Target, the plasmid stabilization system protein from an unclassified Flavobacterium (possibly a single domain of it): MVPKEIVWSTLSEIQFKTILEFYYYRNGNANYSMKFLSEVEDLLETLSKTPFIGRLTSNKFTRVIPVKKYLIFYEIRENTIEIVAFWDNRQDSEKRKVR

Starting nanobody binder, numbered sequentially along the chain like the target: DVQLQASGGGSVQAGGSLRLSCVASQNFSNFAFLGWYRQVPGSQRERVALITSKIPLQAGSVEGRFTISRDNAKNSIYLQMNNLKPEDSAVYYCRARKRYSYWGQGTQVTVSS

The two are predicted to dock like this:
Amino acid sequence: MVPKEIVWSTLSEIQFKTILEFYYYRNGNANYSMKFLSEVEDLLETLSKTPFIGRLTSNKFTRVIPVKKYLIFYEIRENTIEIVAFWDNRQDSEKRKVR
Amino acid sequence: DVQLQASGGGSVQAGGSLRLSCVASQNFSNFAFLGWYRQVPGSQRERVALITSKIPLQAGSVEGRFTISRDNAKNSIYLQMNNLKPEDSAVYYCRARKRYSYWGQGTQVTVSS
């Protein structure tokens, strides 16, 4: 099976960028931000090959998979997987549109 | 559609320096992530450095020897590589990401002992 291309919505890109920047400023260095980035990219590589591993949410279209304390929401298209949201599970659970 | 042109590779002795450049065909100021990756034949492409609008990041494997920067006026990003080691030899690719990823064609870096 050909791996699907990962694409990012504007929202998810901003959310992920903000998380990386938060750790950089809080820690005073890039070490954790780069480690977390690597973990996310490794997970997305797996997802490109095995798209259905995330839990199907209540809208029956969006899937969710955890990475550390965050949730990655994604949707499977014909040739792509779109990352639609990137949430802090502990602080923003009531703002999520799906469970 | 965004096209990226990478340059600045070459041969250098261990301990030397090189500066890689990557020029985009469009204004890239709105891209969330710009970065440099490298690849040795038979291996996966490895992230070396990443820059957002606010912060530069670099891989632990390069141990602070490489610095990524961006120049929005020239629509370019750079990778300053210092204290090069033979294990840094690879093809270096620039990447720009917004919705899709766009890759440069690569530039070869060869470090001899």

All structures and binding changes here are computational predictions, and none has been confirmed by measurement.

## Positions 33 and 100

Is F33V/Y100H harmful or helpful to the complex? Neither; it is predicted to be roughly neutral. In the binder's CDR1, F33 lies against the target's helical E13, F16, K17 and L20, whereas the smaller valine finds no lasting contact. In CDR3, H100 keeps the tyrosine's contact with target V7 and adds a hydrogen bond to E5. A loss and a gain may be cancelling. The starting design remains the incumbent, the best so far.

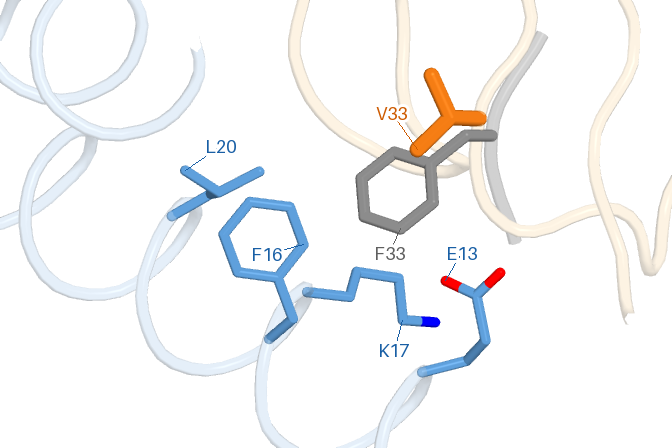
F33V beside target E13, F16, K17 and L20, with the old side chain gray, the new one orange and target residues blue. The close-ups each come from a single predicted structure, whose polar contacts are dashed; the text follows the consensus of the predictions, so the two can differ.

## Positions 54 and 56

Should I prioritize K54L/P56W when choosing which binders to make? No; predicted binding falls. In the incumbent's CDR2, K54 rests against target E21, while P56 only grazes target Y24 and A30. The candidate cannot be placed reliably on the target, so its contacts offer no explanation. Removing a positive charge near a glutamate or replacing a rigid proline could each be costly. Neither swap is kept.

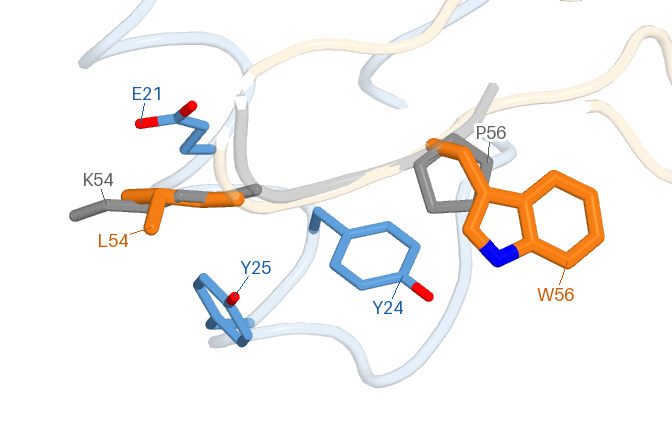
K54L/P56W with target E21, Y24 and Y25.

## Position 57

Does binding survive L57M intact? Yes, and it is predicted to improve. In CDR2, L57 touches target A30 and M34. Methionine keeps these and also reaches L20, Y24 and S33, so its longer, flexible chain probably fits this largely nonpolar helical patch better. The binder's framework residue R47 also gains a salt bridge to target D42. This candidate becomes the incumbent.

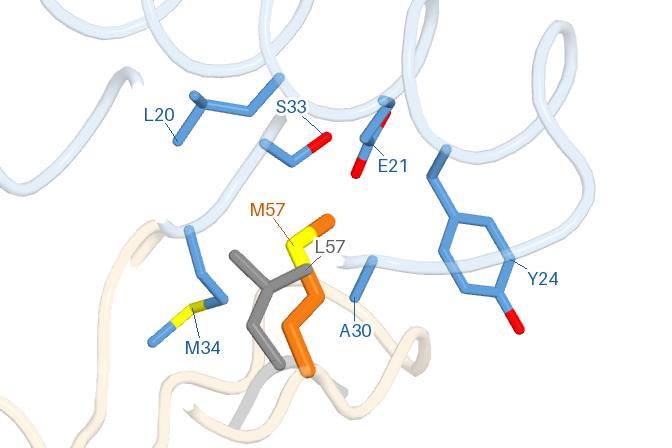
L57M among target L20, Y24, A30, S33 and M34.

## Positions 32, 52 and 97

Gain, loss or no change from A32S/T52V/R97Q? A predicted gain. In CDR1, S32 adds a hydroxyl that hydrogen-bonds to target E13. In CDR2, V52 gives up threonine's hydrogen bond to target E21 but adds nonpolar contact with L20, and the binder's S53 switches its hydrogen bond from target K17 to E21.

In CDR3, Q97 loses arginine's salt bridge to target E13 and most of its contact with W8. Better packing at 52 may outweigh that loss, but no swap can be credited alone. All three carry forward.

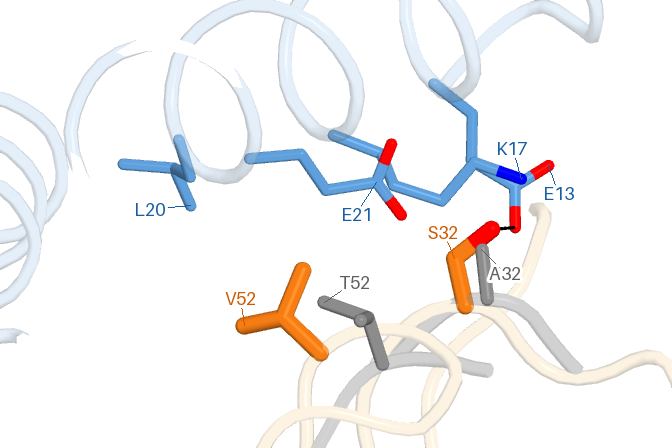
T52V and A32S near target E13, K17, L20 and E21.

## Position 95

Is R95D harmful or helpful to the complex? Harmful, the prediction says. The binder's R95, in CDR3, forms a salt bridge with target E41, while aspartate makes no stable contact. The binder's Y37 also loses its hydrogen bond to E41. A negative charge is probably unwelcome beside this acidic stretch of helix, and R95 stays.

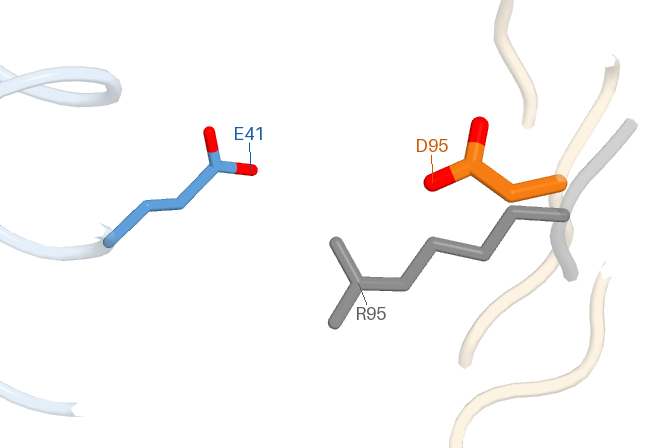
R95D and target E41.

## Positions 95, 99 and 100

Should I prioritize R95K/R99V/Y100H? No; binding is expected to fall. Of these CDR3 residues, K95 preserves the salt bridge to target E41, and H100 adds a hydrogen bond to target E5. V99 retains the backbone hydrogen bond to target W8 but loses arginine's contact with V7 and salt bridge to E82. Those losses may go uncompensated, though the swaps cannot be separated. The incumbent stands.

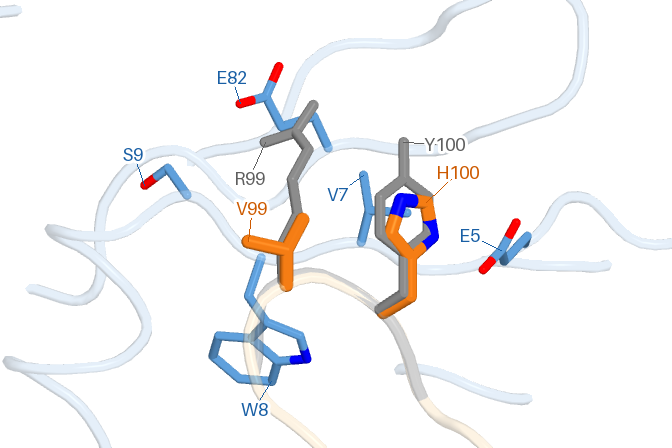
R99V and Y100H alongside target E5, V7, W8 and E82.

## Positions 99 and 100

Does binding survive R99G/Y100R intact? Yes, and the model has it improving. Like valine, G99 gives up target V7 and E82 while holding the backbone bond to W8, but its backbone also hydrogen-bonds to target E13. The binder's Q97 now bonds to E13 as well. R100 keeps the contact with target V7 and adds a salt bridge to E5.

Glycine may let CDR3 settle against the target strand while arginine complements its charge. The pair enters the incumbent together.

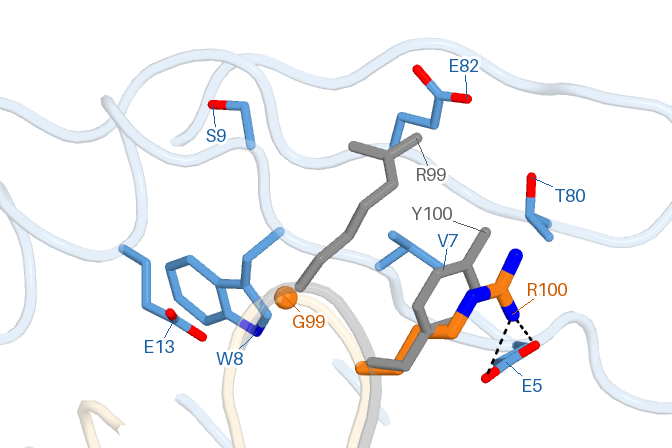
R99G/Y100R with target E5, V7, W8, E13 and E82.

## Positions 33 and 55

Gain, loss or no change from F33Y/I55T? A computed loss. The binder's Y33 hydrogen-bonds to the backbone of target K17 and touches E13, but lacks phenylalanine's contact with F16. In CDR2, I55 lies across target E21, Y24 and Y25, whereas threonine merely brushes E21. Both swaps put hydroxyls where nonpolar packing was, and either could be responsible. Both are dropped.

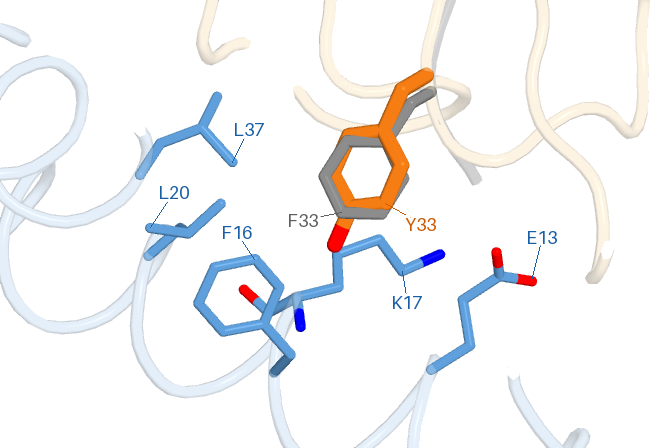
F33Y near target E13, F16, K17 and L20.

## Position 58

Is Q58Y harmful or helpful to the complex? It is predicted to be helpful. This CDR2 position sits at the margin: glutamine skims target A30 and M34, and tyrosine skims only M34. Elsewhere, the binder's R47 gains contact with target M34, while its S32 loses hold of target E13. These contacts do not explain the improvement. Y58 joins the incumbent.

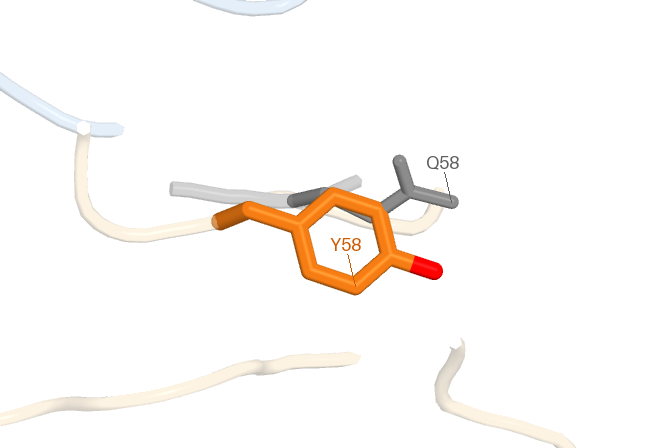
Q58Y, with no target residue close enough to be drawn.

## Position 50

Should I prioritize L50M? There is no particular reason to; predicted binding is about the same. Leucine and methionine at this CDR2 position both nestle against target M34 and L37. The patch seems content with either medium-sized hydrophobic side chain, and unlike at position 57, methionine reaches nothing new. L50 stays.

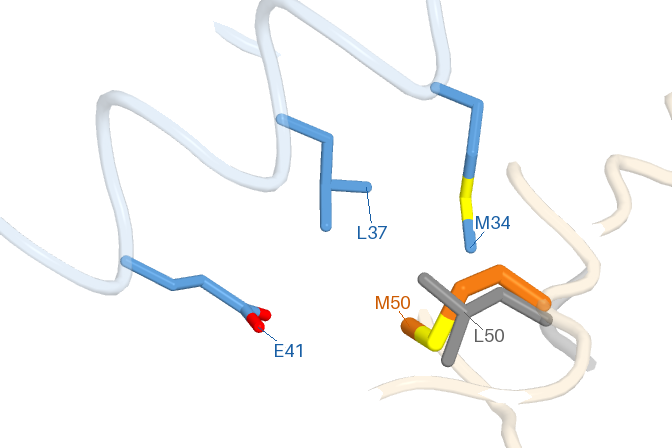
L50M against target M34, L37 and E41.

## Positions 33, 97 and 100

Does binding survive F33L/Q97K/R100S intact? No, it is predicted to weaken greatly. The binder's L33 leaves the phenylalanine's site at target E13, F16, K17 and L20, and only grazes L37 and E41. K97 replaces a hydrogen bond to target E13 with a salt bridge and touches W8. S100 trades the salt bridge to target E5 for a hydrogen bond and loses V7.

Losing packing on helix and strand together may be the problem. Position 33 alone cannot be blamed, since valine there was tolerated alongside Y100H. The incumbent is unchanged.

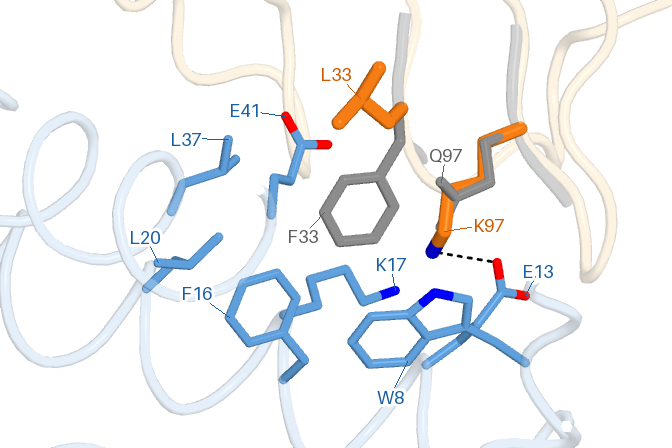
F33L and Q97K with target W8, E13, F16, K17, L20, L37 and E41.

## Position 99

Gain, loss or no change from G99E? The prediction is a loss. The binder's backbone still bonds to target W8, but both residue 99 and Q97 lose their hydrogen bonds to target E13. Adding a side chain probably disturbs the arrangement glycine allows, and its negative charge may also repel E13. G99 stays.

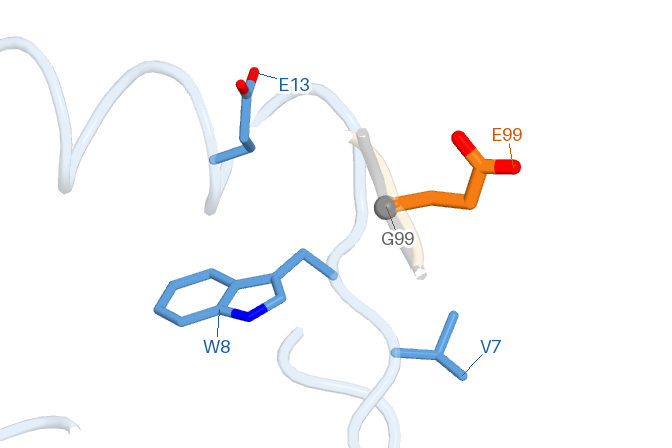
G99E beside target V7, W8 and E13.

## Position 100

Is R100K harmful or helpful to the complex? Neither; the computed effect is roughly neutral. Lysine keeps the binder's contact with target V7 but not the salt bridge to E5. That bridge therefore appears dispensable, at least while a long, positive side chain lies along the strand. The incumbent keeps R100.

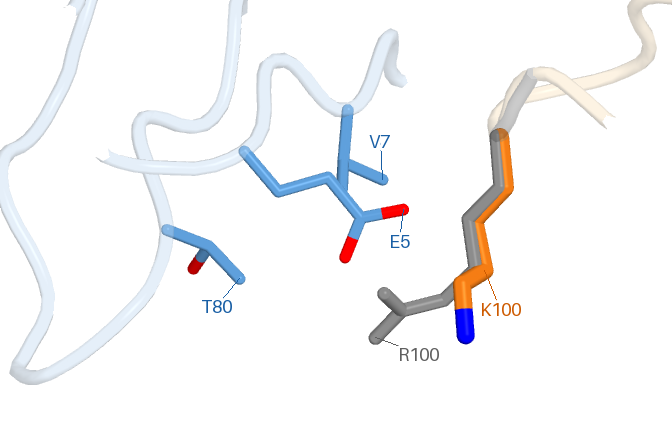
R100K with target E5, V7 and T80.

## Position 97

Should I prioritize Q97L? Not especially; binding is expected to be about unchanged. The binder exchanges glutamine's hydrogen bond to target E13 for leucine's packing against W8 and E13. With an aromatic ring and a carboxylate both nearby, this spot seems to accept polar or nonpolar side chains of moderate size. Q97 stays.

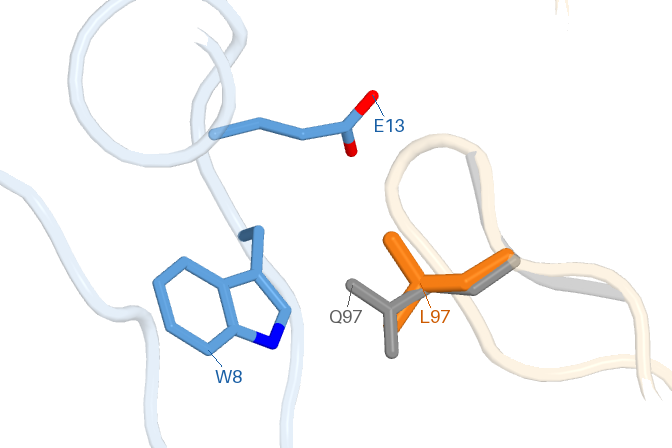
Q97L next to target W8 and E13.

## Position 99 again

Does binding survive G99W intact? No, it weakens sharply in the model. Tryptophan keeps the backbone bond to target W8 and adds contact with V7, but the binder's R100 loses V7 in turn. As with glutamate, the hydrogen bonds from binder residues 99 and 97 to target E13 disappear. The shared loss suggests that glycine's lack of a side chain is what suits this loop, and G99 is retained.

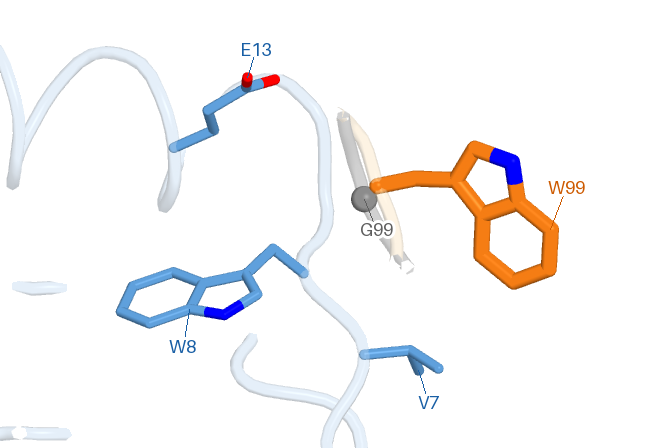
G99W beside target V7, W8 and E13.

## Position 97 again

Gain, loss or no change from Q97W? A large predicted loss. Locally, tryptophan looks attractive: it still hydrogen-bonds to target E13 and adds packing against W8 and F16. However, the binder's F33 loses contact with target E13, and its R47 loses packing against target S38 and E41. The bulky ring may shift the wider interface in a way leucine does not. The swap is discarded.

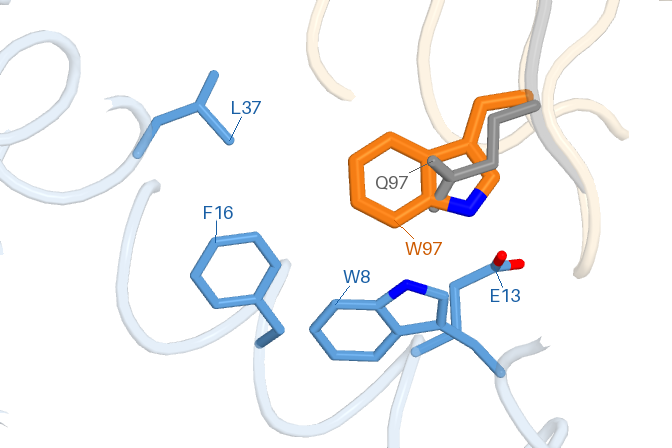
Q97W among target W8, E13, F16 and L37.

## Positions 50 and 55

Is L50T/I55K harmful or helpful to the complex? It is predicted to be very harmful. The binder's T50 scarcely reaches target M34 and L37, which leucine and methionine both cover. K55 touches target Y24 and Y25 but loses isoleucine's contact with E21, forming no salt bridge despite its charge. Making both hydrophobic CDR2 positions polar probably undermines the packing, though their separate costs are unknown. The incumbent stands.

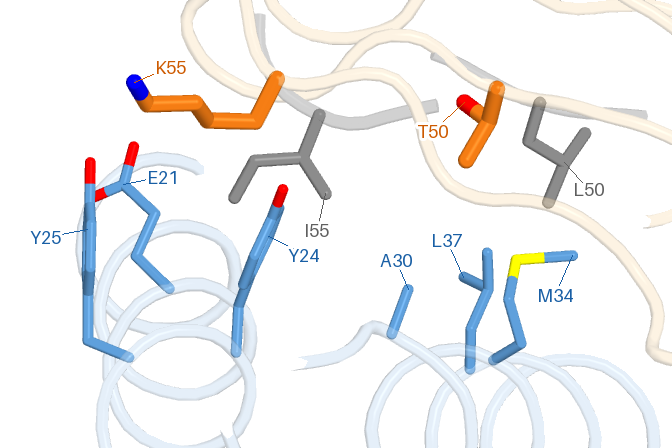
L50T/I55K with target E21, Y24, Y25, M34 and L37.

## What this target favors

The best design overall carries A32S/T52V/L57M/Q58Y/R97Q/R99G/Y100R. It has a confidently modelled interface and is predicted to bind far better than the start.

Its sequence: DVQLQASGGGSVQAGGSLRLSCVASQNFSNFSFLGWYRQVPGSQRERVALIVSKIPMYAGSVEGRFTISRDNAKNSIYLQMNNLKPEDSAVYYCRAQKGRSYWGQGTQVTVSS

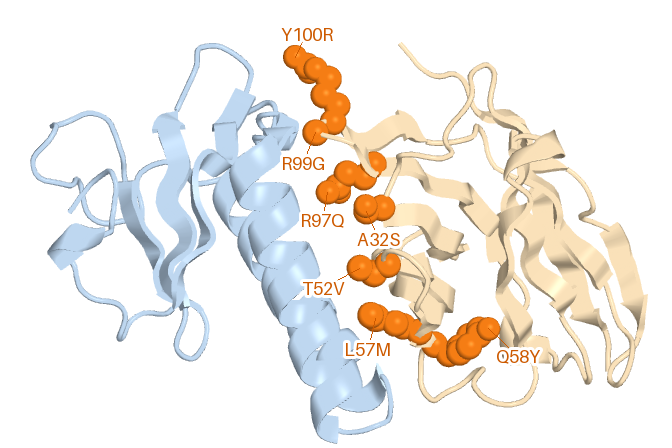
The whole final complex, with the target pale blue, the binder pale orange and side chains that differ from the start as orange spheres.

Along the target's helical surface, from F16 to L37, the predictions favor hydrophobic binder side chains: F33, leucine or methionine at 50, V52, I55 and M57. The evidence is cleanest for M57, while that for 33, 52 and 55 comes from combined swaps. Tyrosine is favored at 58, for reasons the contacts leave unclear.

At the target's acidic E41 and D42, the predictions favor positive charge, supplied by binder R95 and the untested R47, with binder Y37 adding a hydrogen bond. Along the target strand, they favor binder G99, whose backbone bonds to target W8 and E13, followed by arginine or lysine lying against target V7. Binder position 97 does about equally well with glutamine or leucine.

The predictions argue against acidic residues at binder positions 95 and 99, tryptophan at 97 or 99, polar replacements at 50 and 55 together, and the K54L/P56W pair. Extra contacts at one position are a poor guide when neighboring residues lose theirs.